Reading the mutations in a minibinder for a barstar family protein

The target is a barstar family protein from Oleidesulfovibrio.

Target sequence: MKDRQLLLFTDSSVHFCSKQSDIRDRYAESKVMETSFANVKSKLDLMIEIEKVMQFPDYFGRNWDALEECMQDMKWLPAKHYILIIHDAEDCWKNIPEVVYTLIEIWVDSALYWRKRETAFHLVFTV

Starting binder sequence: MSEEELEDLLFEIAMSIILHVFAEHGLLKSPPISLQALTALAKVLVRHPENKEAIREALEENGYDDISDEFIDELIERYRRARAQL

In silico complex, binder last:
């Protein structure tokens, strides 16, 4: 079946996917960024983790406005499509849901920005 | 694909659609939706994909009492489109 194509061609930009999925094989023309939220316990931890995995420049201010600006820039990491895979987010979701949901909201807004430029921008939580 | 793999995929699709649509409508934090509630809604969408009343009842059980018919129609339509691509 064509289950692997579904993530790129759905209207959704935020996804749940099994940990054993072959998502990387599908997205050979995409920049695949992969990290774990196992040790993310605060907004600052989340900002640092995203900064590392998305290779944000040194001027990144570690606040929500700066996050959105960087996500809609990405000129330091040019790609046809972007996929961020986050493992082990369950405790983060349970303990700091407002922070996780703010990340998701910013991602959805950024994905709309990129869609207008014919670039896919997908966030994947593995379960 | 095995039947179990298909069921897992359909559940993942439903979870993804609900999360995305909630984000688009500003509902993720008013109140904050738990993973348990998101899972329950996804199960209803998979089991009853065109039953607006079942979907509304699940929303109400999880604290979403004033959801428009248009919101529910959007969930149903996105799920139907995604499934049709399988």
């Amino acid at each position: 079946m064509k289950d692997r194509q579904l993530l790129l061609f759905t209207d959704s930009s935020v996804h749940f996917c099994s940990k054993q999925s072959d998502i990387r094989d599908r997205y050979a023309e995409s920049k695949v960024m992969e990290t774990s939220f196992a040790n993310v316990k605060s907004k600052l931890d989340l900002m640092i983790e995203i900064e590392k995995v998305m290779q944000f420049p040194d001027y990144f201010g570690r606040n929500w406005d700066a996050l959105e600006e960087c996500m809609q820039d990405m000129k330091w990491l040019p790609a046809k499509h972007y996929i961020l895979i986050i493992h082990d987010a369950e405790d983060c979701w349970k303990n700091i849901p407002e922070v996780v949901y703010t990340l998701i909201e910013i991602w959805v807004d950024s994905a709309l920005y990129w869609r207008k430029r014919e670039t896919a921008f997908h966030l994947v939580f593995t379960v | 694909m095995s039947e179990e793999e298909l069921e897992d995929l359909l559940f993942e699709i439903a979870m993804s659609i609900i999360l995305h649509v909630f984000a688009e409508h500003g509902l993720l934090k008013s109140p904050p939706i738990s993973l348990q509630a998101l899972t329950a809604l996804a199960k209803v969408l998979v089991r009853h994909p065109e039953n607006k009343e079942a979907i509304r009842e699940a929303l109400e059980e999880n604290g979403y009492d004033d959801i428009s018919d248009e919101f529910i129609d959007e969930l149903i339509e996105r799920y139907r489109r995604a499934r049709a691509q399988l």

All structures and binding changes here come from computer prediction and scoring, with nothing measured in a lab.

What happens if the starting binder takes two loop mutations, Leu28→Val and Pro32→Ile?

Prediction: The mutant is far inferior by the score. The shorter Val28 trades the target's Ile104 for Glu105, while Ile32 settles against target Pro97, Glu98 and Tyr101. Binder Lys29 also loses hold of target Tyr101 and Thr102. Replacing a rigid proline may unsettle the loop, but neither mutation is tested alone.

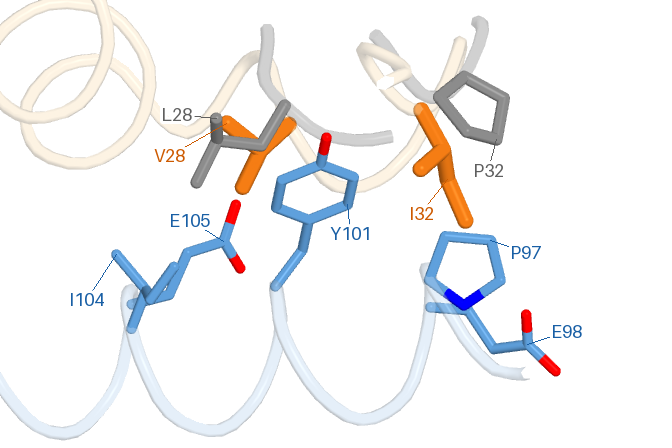
Leu28→Val and Pro32→Ile near target Pro97, Tyr101 and Ile104, with old side chains gray, new ones orange and target residues blue. Here and below, any dashes link polar atoms that lie close in one sampled model; the text counts only contacts that most of the models share.

What about Gly26→Lys, in the same loop?

Prediction: This mutant is predicted to bind more tightly and becomes the current lead. Glycine has no lasting contact, whereas lysine forms a salt bridge with the target's Asp109. That pairing of opposite charges probably explains the gain, though binder Glu12 also adds a hydrogen bond to target Ser18.

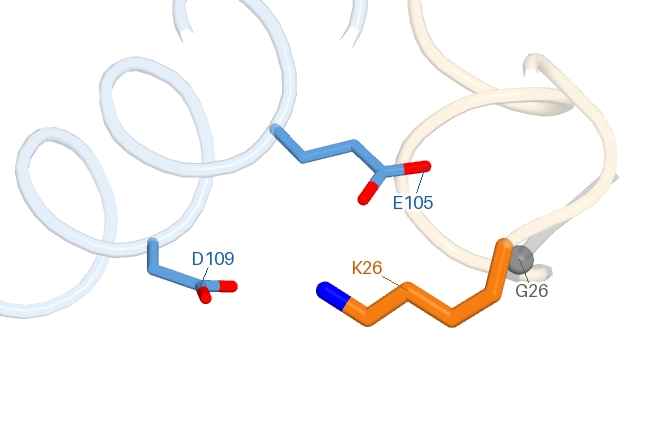
Gly26→Lys beside target Glu105 and Asp109.

How does the current lead respond to His20→Asn in helix 1 and Lys29→Gly in the loop?

Prediction: The score hardly moves, and neither is kept. Histidine hydrogen-bonds to target Ser13 and touches Val108; asparagine bonds to the backbone of both Ser13 and Val14. Gly29 gives up a salt bridge to target Glu105 and a hydrogen bond to Thr102. A gain and a loss may be cancelling.

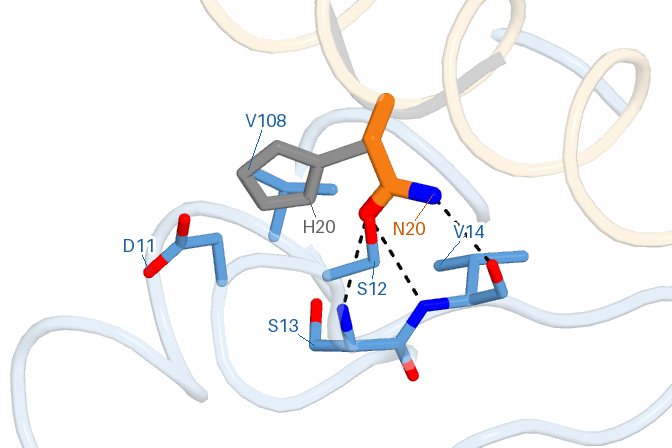
His20→Asn among target Ser12, Ser13, Val14 and Val108.

What does Leu38→Glu do in helix 2?

Prediction: It comes out about level, so the lead stands. Leucine only grazes the target's Tyr101, while glutamate hydrogen-bonds to it. Binder Lys29 meanwhile loses contacts, which may offset the new bond.

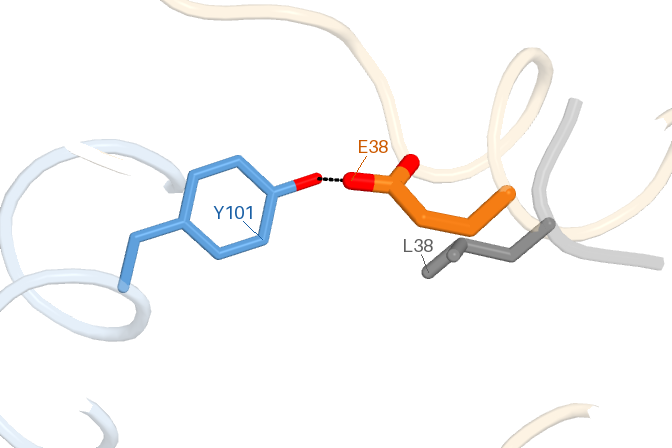
Leu38→Glu next to target Tyr101.

And Ala82→Lys, in helix 4?

Prediction: The mutant falls behind in the prediction. Alanine brushes target Thr10, whereas lysine lies against Leu6. A charge may be poorly suited to that hydrophobic neighbour, and binder Glu12 also loses a hydrogen bond to target Ser18.

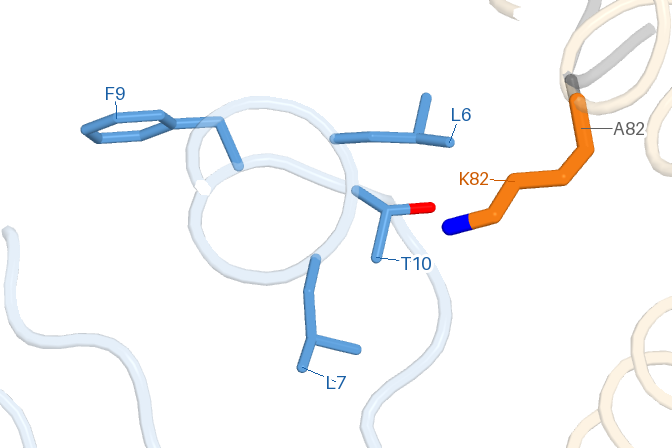
Ala82→Lys near target Leu6, Phe9 and Thr10.

What if Glu5→Ala and Met15→Lys in helix 1 accompany Gln85→Arg in helix 4?

Prediction: Weaker binding is predicted. Ala5 loses a faint contact with target Lys19, and Arg85 exchanges target Phe9 for a salt bridge with Asp11. Lys15 still meets target Phe16, but brings a charge where methionine offers a nonpolar surface. That is a plausible cost, though the effects cannot be separated.

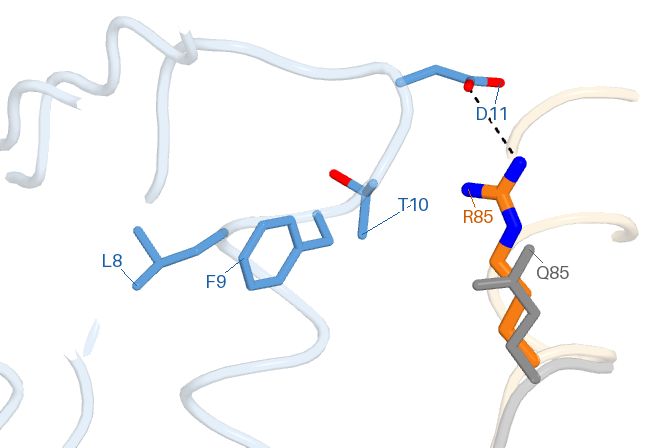
Gln85→Arg beside target Phe9 and Asp11.

How do Ser16→Gln and Ile17→Tyr in helix 1 fare with Leu35→Trp in helix 2?

Prediction: Together they score far below the current lead. Tyr17 gains a hydrogen bond to target Asp11, and Trp35 reaches target Phe16 as well as Trp93. Gln16, however, loses serine's hydrogen bond to the backbone of target Phe16. Perhaps only a small side chain fits so close to that strand.

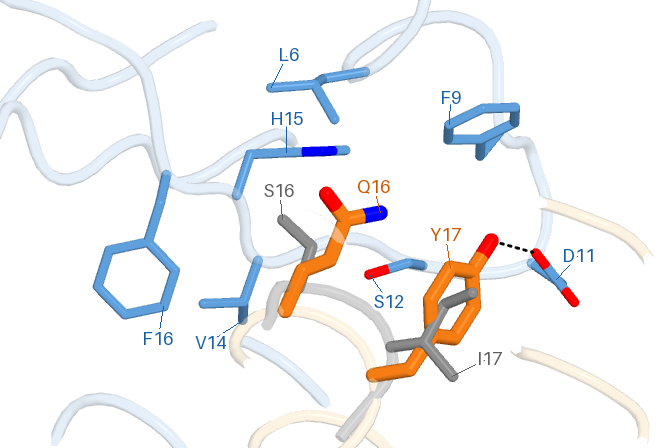
Ser16→Gln and Ile17→Tyr with target Asp11, Ser12, His15 and Phe16.

What follows from Met15→Tyr and His20→Asp, both in helix 1?

Prediction: The pair is inferior by the score. Tyr15 keeps methionine's contact with target Phe16. Asp20 hydrogen-bonds to target Ser13 and Val14 but leaves Val108, and binder Leu19 parts from target Ile104. Partly burying aspartate's charge could be costly, as could tyrosine's bulk.

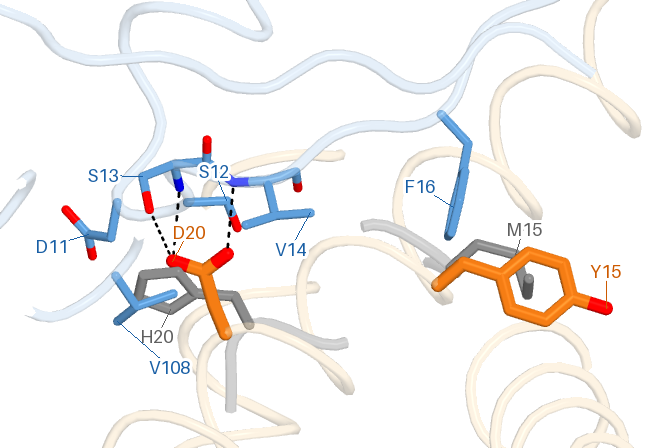
Met15→Tyr and His20→Asp near target Ser13, Val14, Phe16 and Val108.

Where does Gln85→Met, near the end of helix 4, leave the design?

Prediction: It scores about the same and is not adopted. Glutamine rests against the target's Phe9, while methionine finds no stable partner, suggesting that this contact contributes little.

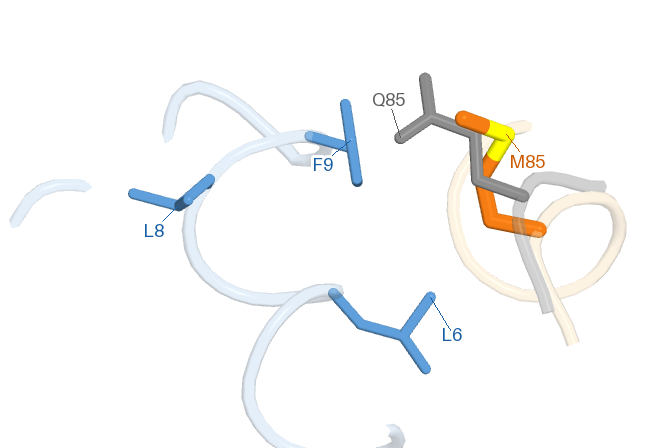
Gln85→Met near target Leu6, Leu8 and Phe9.

What is the effect of Lys26→Val in the loop?

Prediction: The mutant is predicted to bind far more weakly. Valine touches target Glu105 but cannot form the salt bridge to Asp109. Binder Leu28 and Lys29 both slip off target Tyr101, although binder Phe22 gains it. With lysine outscoring both glycine and valine, a long, positive side chain appears valuable here.

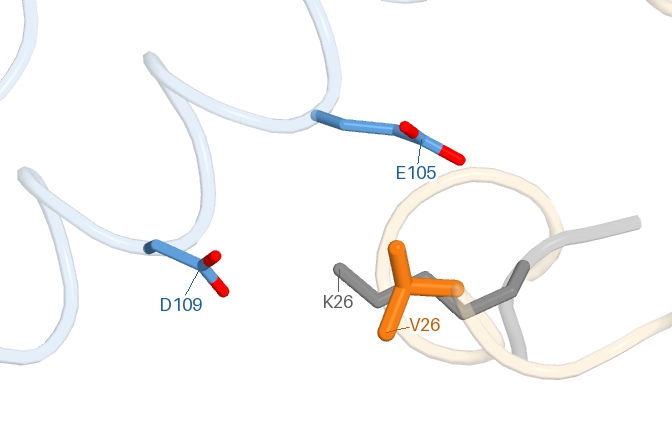
Lys26→Val beside target Glu105 and Asp109.

What if His20→Asn is paired with the loop mutation Ile33→Pro?

Prediction: This combination comes out ahead and becomes the current lead. Asn20 again bonds to the backbone of target Ser13 and Val14. Pro33 preserves isoleucine's contacts with target Tyr101, which binder Leu19 now also reaches. Proline may stiffen the loop, or asparagine may help when Lys29 is retained; the credit remains uncertain.

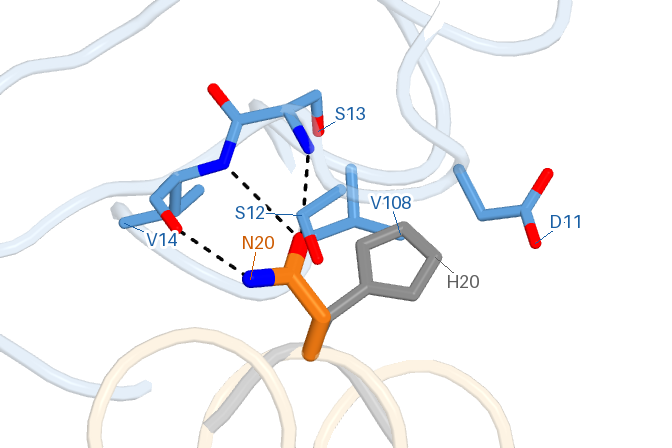
His20→Asn with target Ser12, Ser13 and Val14.

How does helix 1 take Met15→Leu, Ser16→Trp and Leu19→Trp?

Prediction: The mutant trails the current lead by the score. Leu15 adds target Val127, and Trp19 keeps leucine's partners. Trp16 touches target Ser12 but lacks serine's bond to the Phe16 backbone. The binder shifts, and its Asn20 loses a bond to target Ser13, suggesting that the large rings crowd the interface.

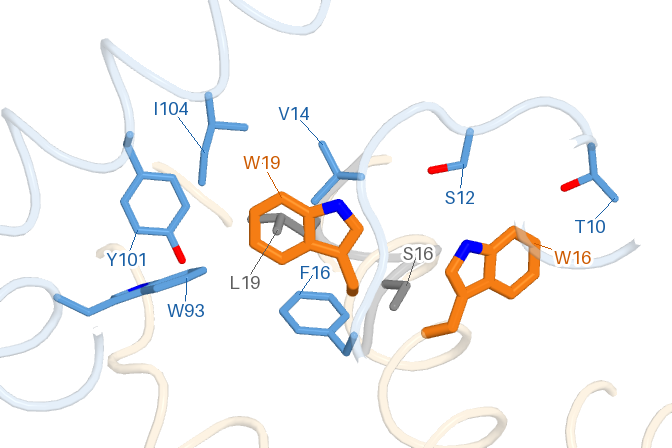
Ser16→Trp and Leu19→Trp among target Ser12, Val14, Phe16 and Trp93.

What comes of Glu12→Phe in helix 1 with Ile55→Val in helix 3?

Prediction: The result is roughly a tie, and the lead is unchanged. Phe12 gives up glutamate's hydrogen bonds to target Ser18 for nonpolar contact with Phe16 and Val127, apparently an even trade. Binder position 55 has no steady target contact either way.

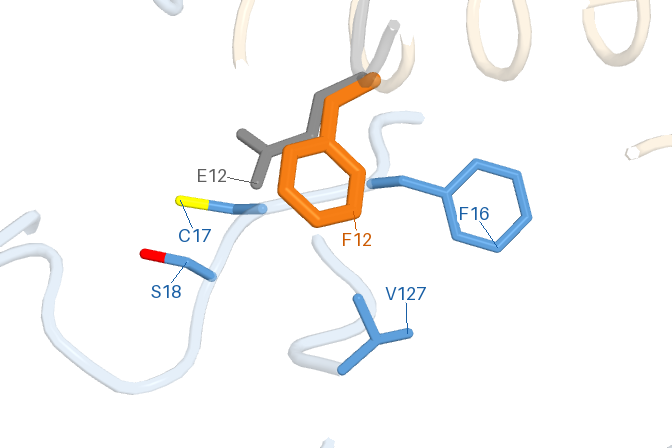
Glu12→Phe near target Phe16, Ser18 and Val127.

And if Glu12→Phe comes with Phe22→Tyr in helix 1 and Tyr64→Leu in a loop?

Prediction: This mutant is superior by the score, and all three mutations enter the current lead. Phe12 now covers target Cys17 along with Phe16, Ser18 and Val127. Tyr22 meets target Tyr101, where phenylalanine had no steady contact, while position 64 stays off the interface. Binder Leu28 loses contacts as Pro32, Pro33 and Leu35 gain them. Since Phe12 brought no gain with Val55, Tyr22 is a plausible contributor, but it is not isolated.

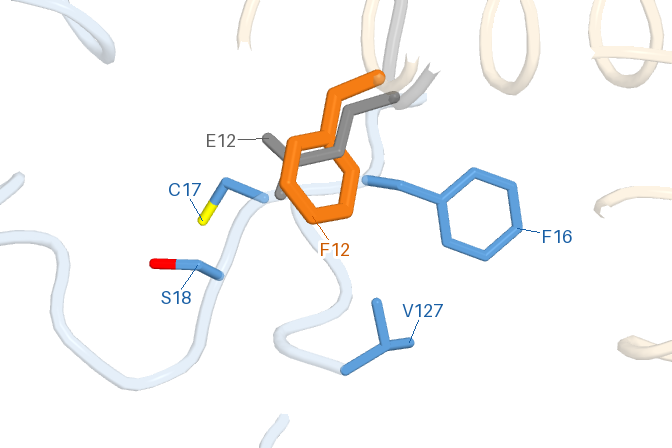
Glu12→Phe with target Phe16, Cys17, Ser18 and Val127.

What do Leu19→Phe and Ala23→Ile do in helix 1?

Prediction: Binding is expected to weaken. Ile23 contacts target Val108 more fully than alanine does, but Phe19 loses target Tyr101. Binder Asn20 also loses its bond to target Ser13, and binder Lys26 its bridge to target Asp109. The added bulk may hold these polar partners apart.

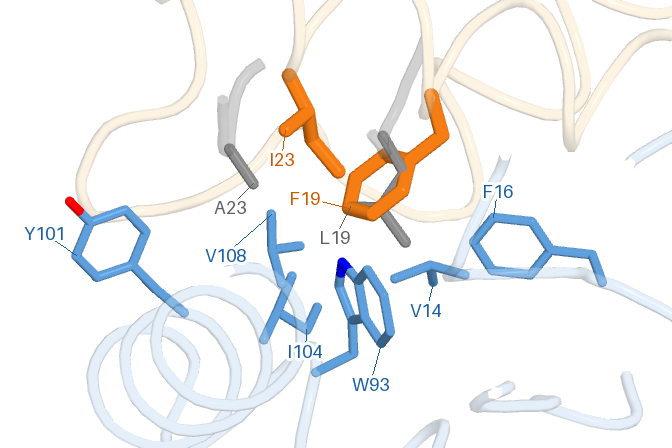
Leu19→Phe and Ala23→Ile among target Trp93, Tyr101, Ile104 and Val108.

What happens with Arg81→Glu, a charge reversal in helix 4?

Prediction: The score is essentially unchanged, and arginine stays. Its salt bridge to the target's Asp11 disappears, and glutamate finds no replacement, so this bridge seems dispensable.

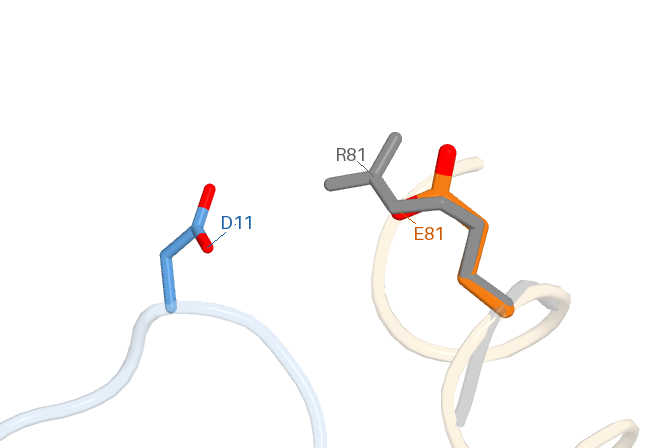
Arg81→Glu beside target Asp11.

The best design overall carries Glu12→Phe, His20→Asn, Phe22→Tyr, Gly26→Lys, Ile33→Pro and Tyr64→Leu. It is predicted to bind far more tightly than the starting binder, through a confidently modelled interface.

Final binder sequence: MSEEELEDLLFFIAMSIILNVYAEHKLLKSPPPSLQALTALAKVLVRHPENKEAIREALEENGLDDISDEFIDELIERYRRARAQL

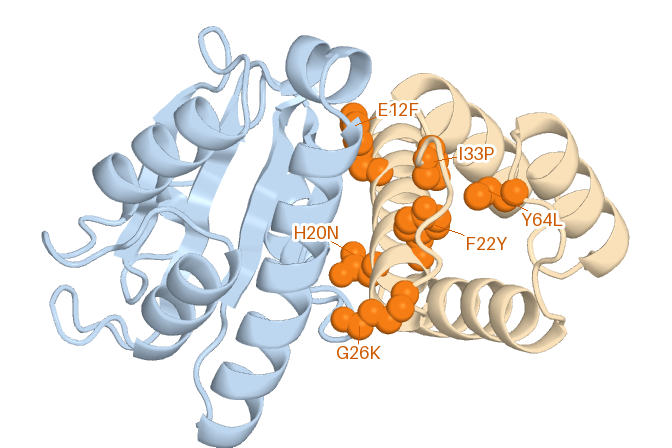
The final complex, with the target pale blue, the binder pale orange and the mutated side chains as orange spheres.

What, then, does this target want? The predictions favor a helix that lays nonpolar side chains across its hydrophobic surface. Binder Leu19 sits among target Val14, Phe16, Trp93, Tyr101 and Ile104, supported by binder Met15, Leu35 and Leu38. Binder position 12 accepts glutamate or phenylalanine, while Tyr22 and Pro33, each introduced in a favorable combination, meet target Tyr101.

The predictions also favor compact, neutral polar residues, Ser16 and Asn20, that hydrogen-bond to the target's backbone. The clearest single preference is for Lys26, a positive charge facing target Glu105 and Asp109. The contacts of binder Arg81 and Gln85 appear to matter little.

They disfavor valine at binder position 26 and lysine at 82. Judging only from combined mutations, they also discourage extra bulk at 16, 19 and 23, charge at 15 or 20, and Val28 paired with Ile32.